# Mutating a nanobody against a Streptomyces I36 protein

The target is a peptidase inhibitor family I36 protein from Streptomyces: MSMSTVLRKAGALAVAITAAITLGTSQAQATTAAGTVHGCPSGAFCIYPENAEWNNDVPSHIYWEGMYNLVDQYGHHYLLNNQTDGWVVDICRKYNGVDCPWYMVQGASWSLDLTEINSVVLRPRW

The starting binder is a 114-residue nanobody: QVQLQESGGGLVQAGGSLRLSCAASGSKFRFDQMGWYRQAPGKQREFVAISNDEGAQWAGSVKGRFTISRDNAKNTVYLQMNSLEPEDTAVYYCNVNRKYEEYWGQGTQVTVSA

Backbone model:
Amino acid sequence: MSMSTVLRKAGALAVAITAAITLGTSQAQATTAAGTVHGCPSGAFCIYPENAEWNNDVPSHIYWEGMYNLVDQYGHHYLLNNQTDGWVVDICRKYNGVDCPWYMVQGASWSLDLTEINSVVLRPRW
Amino acid sequence: QVQLQESGGGLVQAGGSLRLSCAASGSKFRFDQMGWYRQAPGKQREFVAISNDEGAQWAGSVKGRFTISRDNAKNTVYLQMNSLEPEDTAVYYCNVNRKYEEYWGQGTQVTVSA
Repeated sequence: MSMSTVLRKAGALAVAITAAITLGTSQAQATTAAGTVHGCPSGAFCIYPENAEWNNDVPSHIYWEGMYNLVDQYGHHYLLNNQTDGWVVDICRKYNGVDCPWYMVQGASWSLDLTEINSVVLRPRW
Repeated sequence: QVQLQESGGGLVQAGGSLRLSCAASGSKFRFDQMGWYRQAPGKQREFVAISNDEGAQWAGSVKGRFTISRDNAKNTVYLQMNSLEPEDTAVYYCNVNRKYEEYWGQGTQVTVSA
């Protein structure tokens, strides 16, 4: 019974890696703007602990888009509106976003007595 | 009709001071908030400071250098600008609001030379 031996030549095939070119050029899009301010993430509204100013850049509460009823927030707190796209925060005396005589604009910091403030609303400016 | 009259802009050397004022007329009511924004060439308008009955709100970039105050009897808001830097060069706009109604001044130029 004859055994078939198949000789294979291992050629150095310069396989065209031209398919890697079809992946296009990588363009690095450098977006280096850091948006965190006093530990408040970009896009957020932050409240800091009573009488602690920025509290070594540690917020006690971080809020994102929506309405929030405040619980057990008394005395003076630092507030920071670090939202983007011109979003504001309504500062409301009643729960559920009711009776809001003031608002904080994007980039604003405020030291406010929260004792009679019962909700906030994070919304577009208009 | 509400009208806003801004004044106090001008040219000043770095380290200098300016005081801006904005008098509101034609309103039968006090505004809830009165304040200032600015727009440097090629940049978006940015918040500077707001005064209301519960104190003042500040942009971080101006805190400690700028002081805002208001005279409710004259319906006038003031911005005292100290330790001015070339980066403070901008058109400064008065802004006032009550509820959801908002009014803007025409702007006053502040130029800080090195």

The site centres on target strands rich in aromatic and hydrophobic residues, including W102, Y103, M104, W110 and L112, with V105 and R125 in loops. The nanobody meets it with all three CDR loops and part of its framework. Numbering is sequential along each chain and follows no antibody scheme.

All structures here are computed, and every statement about binding comes from a prediction of the interface, not a measurement. Each mutant is built on and compared with the parent, the best design so far.

## D32L

Binder D32, in CDR1, only grazes target P101. What does a leucine do here?

It is predicted to impair binding. L32 still just brushes P101, while binder Q57 picks up contact with target A108. These contacts don't explain the loss, and the parent keeps its aspartate.

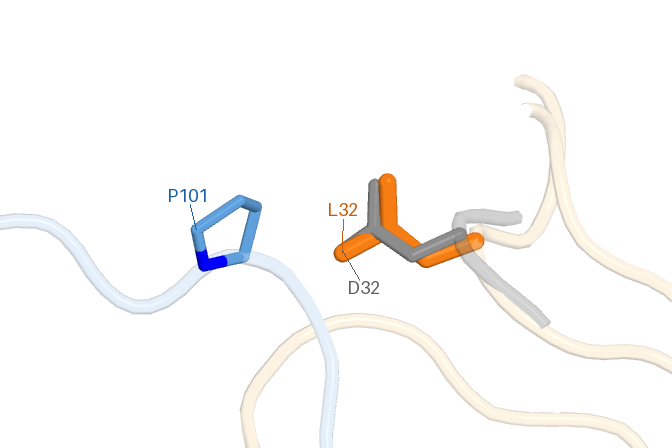
D32L beside target P101, with the old side chain in gray, the new one in orange and the target in blue. The close-ups each come from a single predicted structure, whose polar contacts are dashed; the discussion ignores those that don't recur across predictions.

## E102R

In CDR3, binder E102 forms a salt bridge with target R125. What if arginine reverses its charge?

Predicted binding is far weaker, and no reliable pose emerges. The likely cause is that an attraction has become a repulsion between arginines.

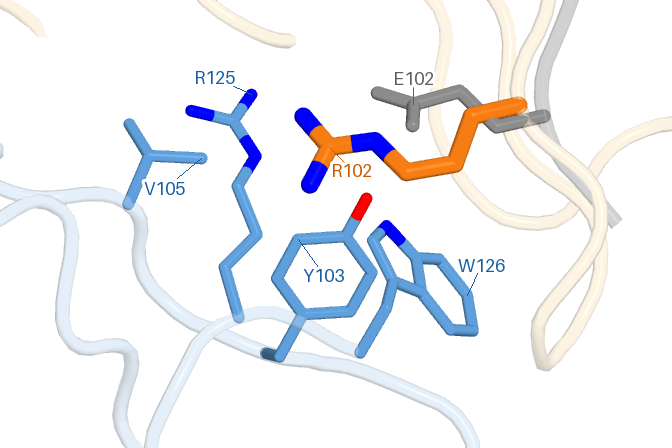
E102R with target Y103, V105, R125 and W126.

## Q57N

Binder Q57, in CDR2, hydrogen-bonds to the backbone of target Y103 and rests against target M104 and W110. How does asparagine, the same amide one carbon shorter, compare?

It is predicted to impair binding severely. The nanobody adopts a different pose, with N57 against target L112. The shorter side chain probably cannot reach the backbone that glutamine held.

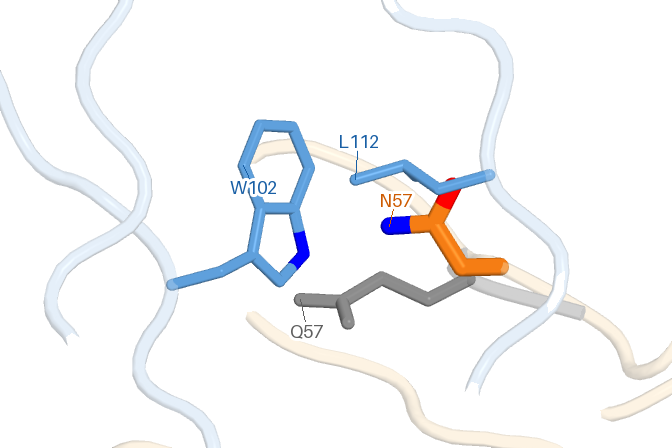
Q57N with target W102 and L112, the parent overlaid on the mutant's pose.

## Q57E

Glutamate matches the length of binder Q57 but carries a charge. How does it fare where glutamine bonds to the target's Y103 backbone?

Predicted binding is much weaker. The pose changes, leaving E57 against target W102 and L112. Glutamine probably donates a hydrogen bond to a backbone carbonyl, which a carboxylate cannot do.

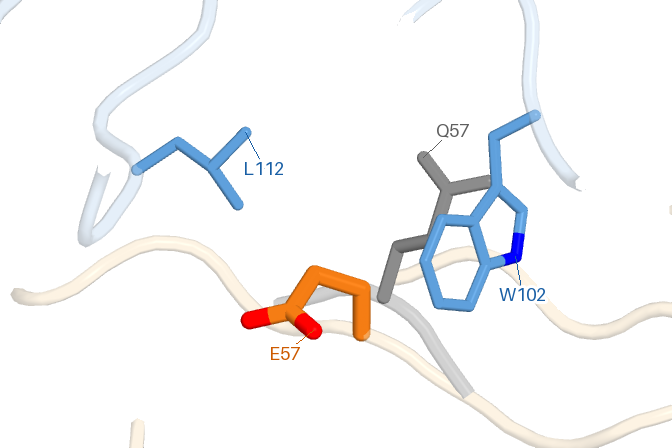
Q57E with target W102 and L112, the parent overlaid on the mutant's pose.

## D32P/N52D

Binder D32 skims target P101, while N52 in CDR2 lies against target W102 and W110. What happens with proline at the first position and aspartate at the second?

The pair is predicted to impair binding greatly, and its placement is uncertain. Proline may distort CDR1, or a new charge may sit poorly against the tryptophans; the effects can't be separated.

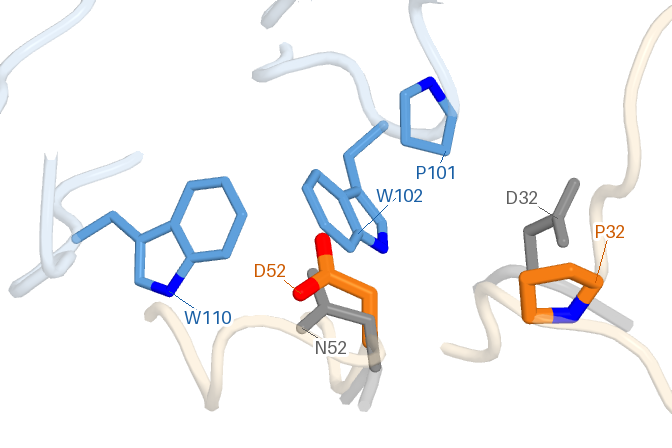
D32P/N52D laid onto the parent's pose, with target P101, W102 and W110.

## G55T/E102Y

Binder G55, in CDR2, scarcely meets target W110, and binder E102 pairs with target R125. What comes of threonine and tyrosine in their places?

Predicted binding falls sharply. In a different pose, T55 contacts target W102 and the new tyrosine contacts target V105. Losing the salt bridge is a plausible cause, though the threonine may contribute.

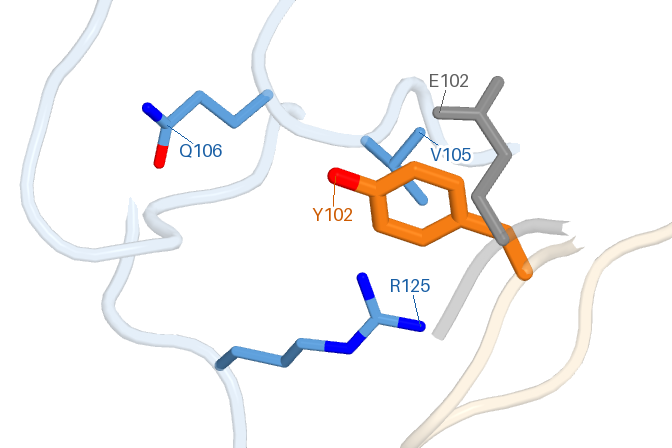
E102Y with target V105, Q106 and R125, the parent overlaid on the mutant's pose.

## G55L/Y100V

Binder G55 and Y100, the latter in CDR3, make only glancing contact with target W110 and R123, respectively. How do aliphatic side chains suit these spots?

The mutant is predicted to bind far more weakly. L55 reaches target P101 and W102, and V100 meets target W126. But the pose shifts: binder N52 loses target W110, and binder E54 loses both W102 and W110. The new packing seems to displace more useful contacts.

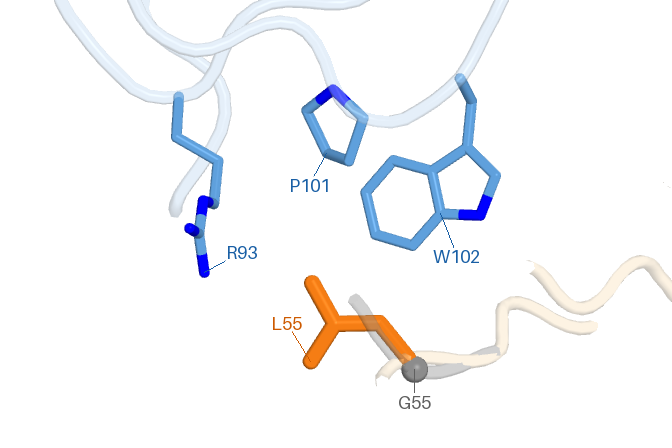
G55L with target R93, P101 and W102, the parent overlaid on the mutant's pose.

## D32G/Q33M

Binder D32 lightly touches target P101, and its CDR1 neighbour Q33 hydrogen-bonds to the backbone of target Y103. What if they become glycine and methionine?

Predicted binding is much weaker, with no dependable pose. Methionine cannot reproduce the amide's hydrogen bond and glycine may loosen the loop, so either could be responsible.

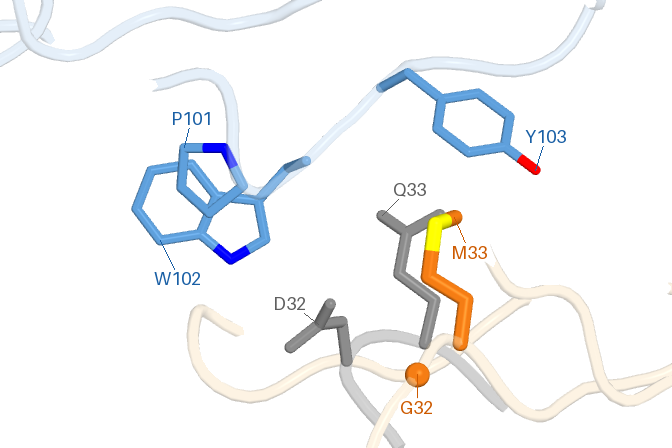
D32G/Q33M with target P101, W102 and Y103.

## Q33L/E54P

Binder Q33 bonds to the target's Y103 backbone, while binder E54, in CDR2, lies across target W102, W110 and L112. What do leucine and proline do in their places?

Together they are predicted to impair binding. L33 packs against Y103 without the hydrogen bond, and P54 retains only W102. Binder N52 trades its packing against W102 for a hydrogen bond from its own backbone, and binder Q57 gains a bond to the target's V105 backbone and contact with A108. These gains apparently fall short of the losses.

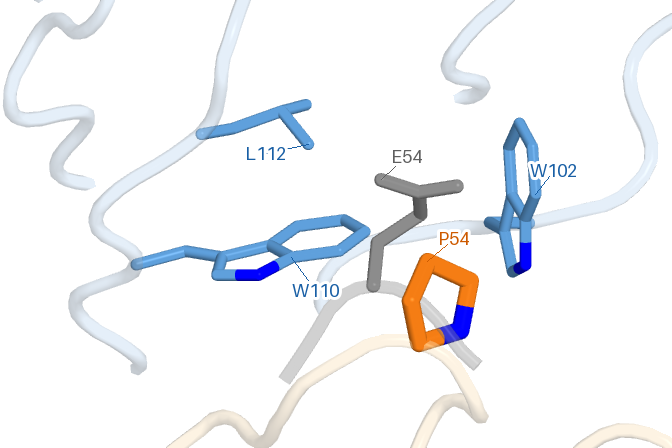
E54P with target W102, W110 and L112.

## Q33E

What if binder Q33, with its hydrogen bond to the target's Y103 backbone, is changed alone to the similarly shaped glutamate?

Predicted binding drops steeply, and the nanobody cannot be placed with confidence. As at binder position 57, a charged acceptor probably cannot stand in for a neutral donor next to the target's backbone.

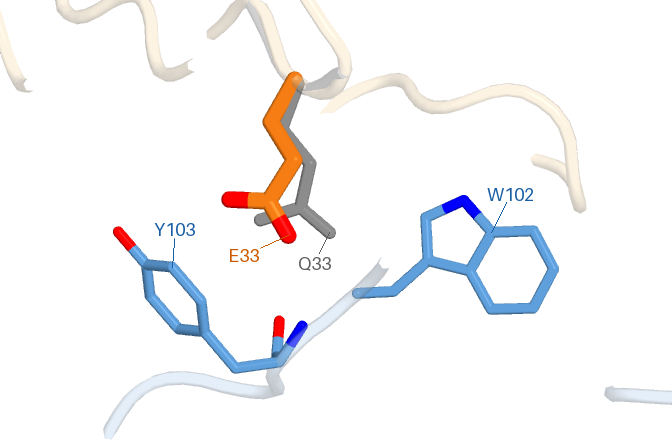
Q33E laid onto the parent's pose, with target W102 and Y103.

## N97M/E102W

In CDR3, binder N97 hydrogen-bonds to target Y103 and leans against it, while binder E102 bridges to target R125. How do the larger, hydrophobic methionine and tryptophan compare?

They are predicted to impair binding heavily, leaving no trustworthy pose. Added bulk presumably fails to repay the lost polar interactions, though neither mutation is tested alone.

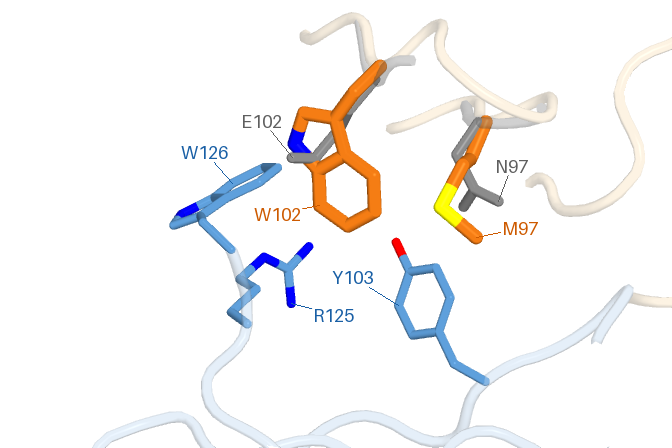
N97M/E102W laid onto the parent's pose, with target Y103, R125 and W126.

## E102F

An aromatic ring can stack against arginine. What happens when phenylalanine alone replaces binder E102, the salt-bridge partner of target R125?

Predicted binding is far weaker, and the pose is unresolved. Phenylalanine brings no charge repulsion, so loss of the carboxylate is the simplest explanation shared by the arginine and aromatic mutants.

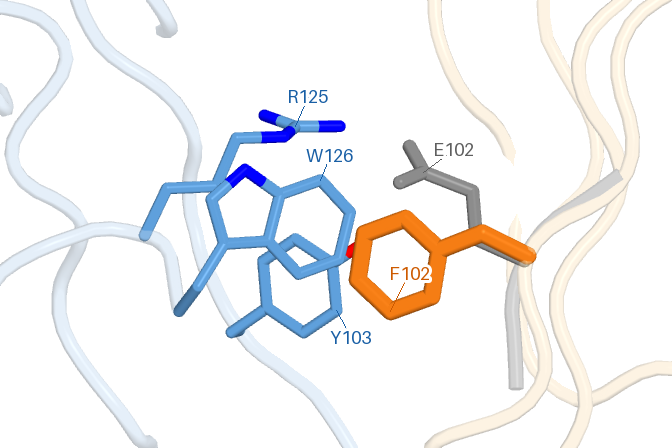
E102F laid onto the parent's pose, with target Y103, R125 and W126.

## N52R/A59D

In CDR2, binder N52 sits against target W102 and W110, and binder A59 just reaches target G107. What does a charge at each position do?

The combination is predicted to impair binding greatly and yields no convincing pose. Arginine may be too large for the space beside the tryptophans, but a cost from the aspartate can't be excluded.

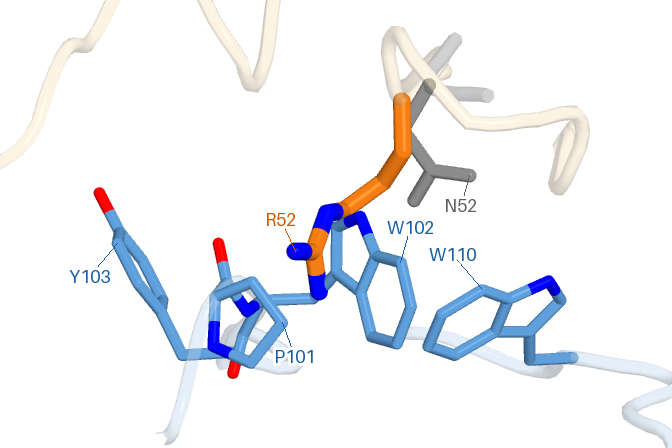
N52R laid onto the parent's pose, with target P101, W102, Y103 and W110.

## A56T

Binder A56, in CDR2, has only faint contact with target S109 and W110. What difference does threonine make?

It is predicted to improve binding, and this mutant replaces the starting design as the parent. T56 touches the same residues just as lightly, so the contacts don't explain the gain. Its branched side chain might steady the local backbone.

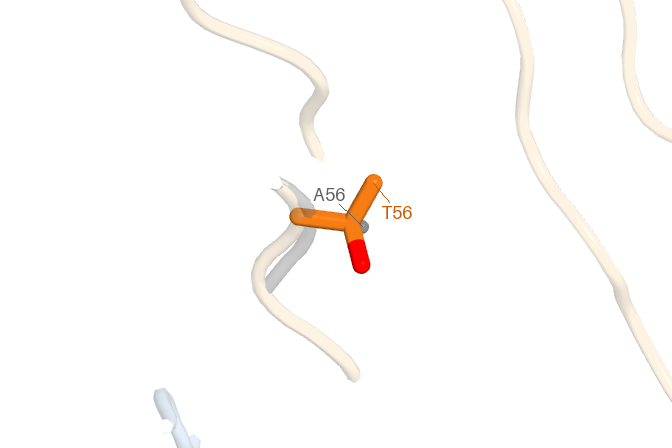
A56T, with no target residue close enough to be drawn.

## I50M/E54R

In CDR2 of the A56T parent, I50 rests on target V105, and E54 spans target W102, W110 and L112. What follows when they become methionine and arginine?

Predicted binding is stronger, and both mutations join A56T in the parent. Binder R54 keeps the glutamate's packing and adds a salt bridge to target E116, although it also lies near the like-charged target R93. M50 gives up V105 and only grazes target Y103.

Elsewhere, binder Q33 now packs against target Y103, and binder D53 hydrogen-bonds to target W102 as binder N52 loses contact with it. The salt bridge is an appealing explanation, but the credit belongs to the pair.

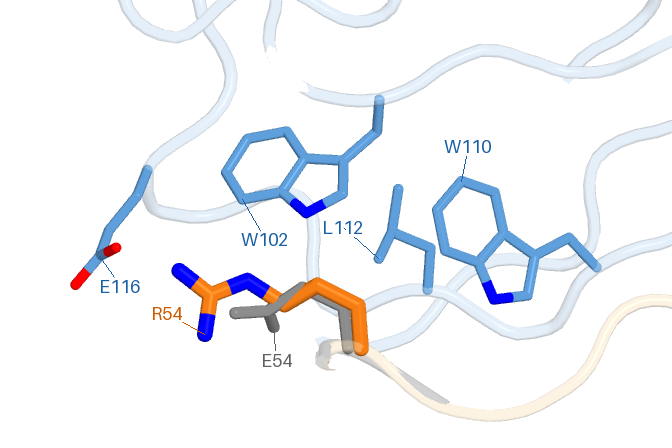
E54R with target W102, W110, L112 and E116.

## Q57D

In this parent, Q57 bonds to the target's Y103 backbone and nestles against target M104, A108 and W110. How does aspartate fare there?

It is predicted to impair binding severely, with no reliable pose, so glutamine stays. Aspartate is both shorter and charged, probably combining the drawbacks of asparagine and glutamate.

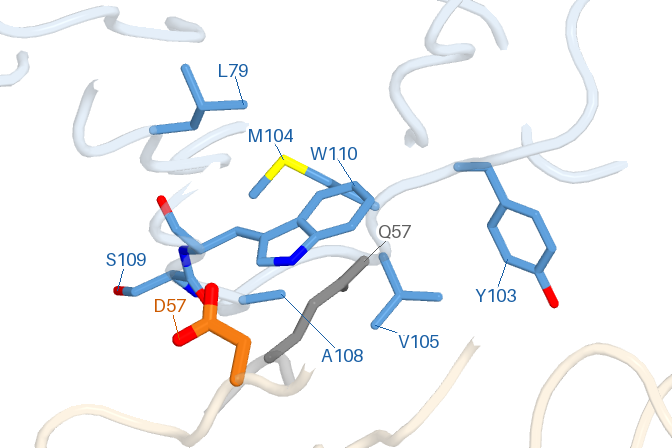
Q57D laid onto the parent's pose, with target residues including Y103, M104, A108 and W110.

## W58H

Binder W58, in CDR2, forms a backbone-to-backbone hydrogen bond with target S109 and packs against target Y78, S109 and W110. What does the smaller ring of histidine do?

Predicted binding is much weaker, and the parent keeps tryptophan. H58 retains the backbone pairing and adds another bond from its backbone to S109, while binder N97 regains a hydrogen bond to target Y103. The tryptophan's packing is gone, however, which suggests that its broad ring matters more than the added bonds.

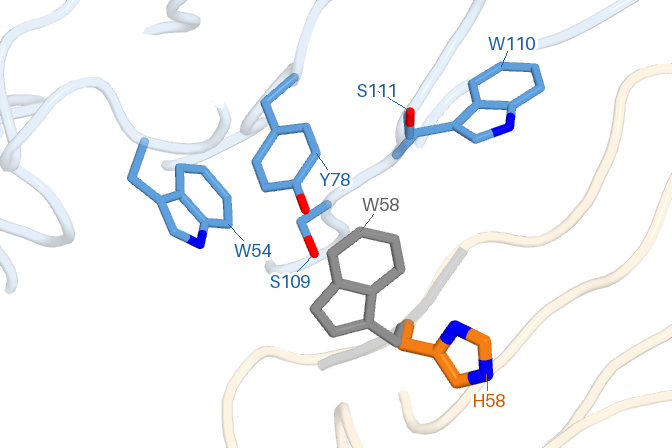
W58H with target W54, Y78, S109, W110 and S111.

## The final design: I50M/E54R/A56T

The best design overall carries I50M/E54R/A56T: QVQLQESGGGLVQAGGSLRLSCAASGSKFRFDQMGWYRQAPGKQREFVAMSNDRGTQWAGSVKGRFTISRDNAKNTVYLQMNSLEPEDTAVYYCNVNRKYEEYWGQGTQVTVSA

All three mutations lie in CDR2. Its predicted binding is far stronger than the starting nanobody's, and its interface is modelled with confidence.

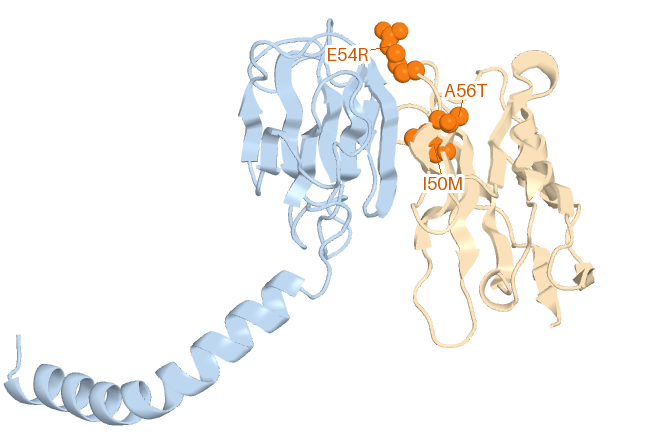
The final complex, with the target in pale blue, the binder in pale orange and the I50M/E54R/A56T side chains as orange spheres.

## What this target wants from a binder

The predictions favor keeping three binder residues in particular. Glutamine at 57 offers the length and neutral amide to bond with the target's Y103 backbone. Tryptophan at 58 covers target Y78, S109 and W110, and glutamate at 102 pairs with target R125. Around them, binder Q33 and N97 lie against target Y103, while framework Y37 bonds to target R125 and framework F47 covers target V105 and A108, though neither framework position is tested.

They also favor threonine at binder 56 and, as a pair, methionine at 50 with arginine at 54, whose long side chain crosses target W102 and W110 and reaches E116.

The predictions argue against shortening or acidifying binder Q57, shrinking W58, making Q33 acidic, or putting a positive or aromatic residue at binder 102. Leucine at binder 32 is disfavored too. Charges at 52 and larger residues at 55 look risky, though they appear only in double mutants. On this aromatic site, trading polar partners for hydrophobic bulk repeatedly weakens predicted binding.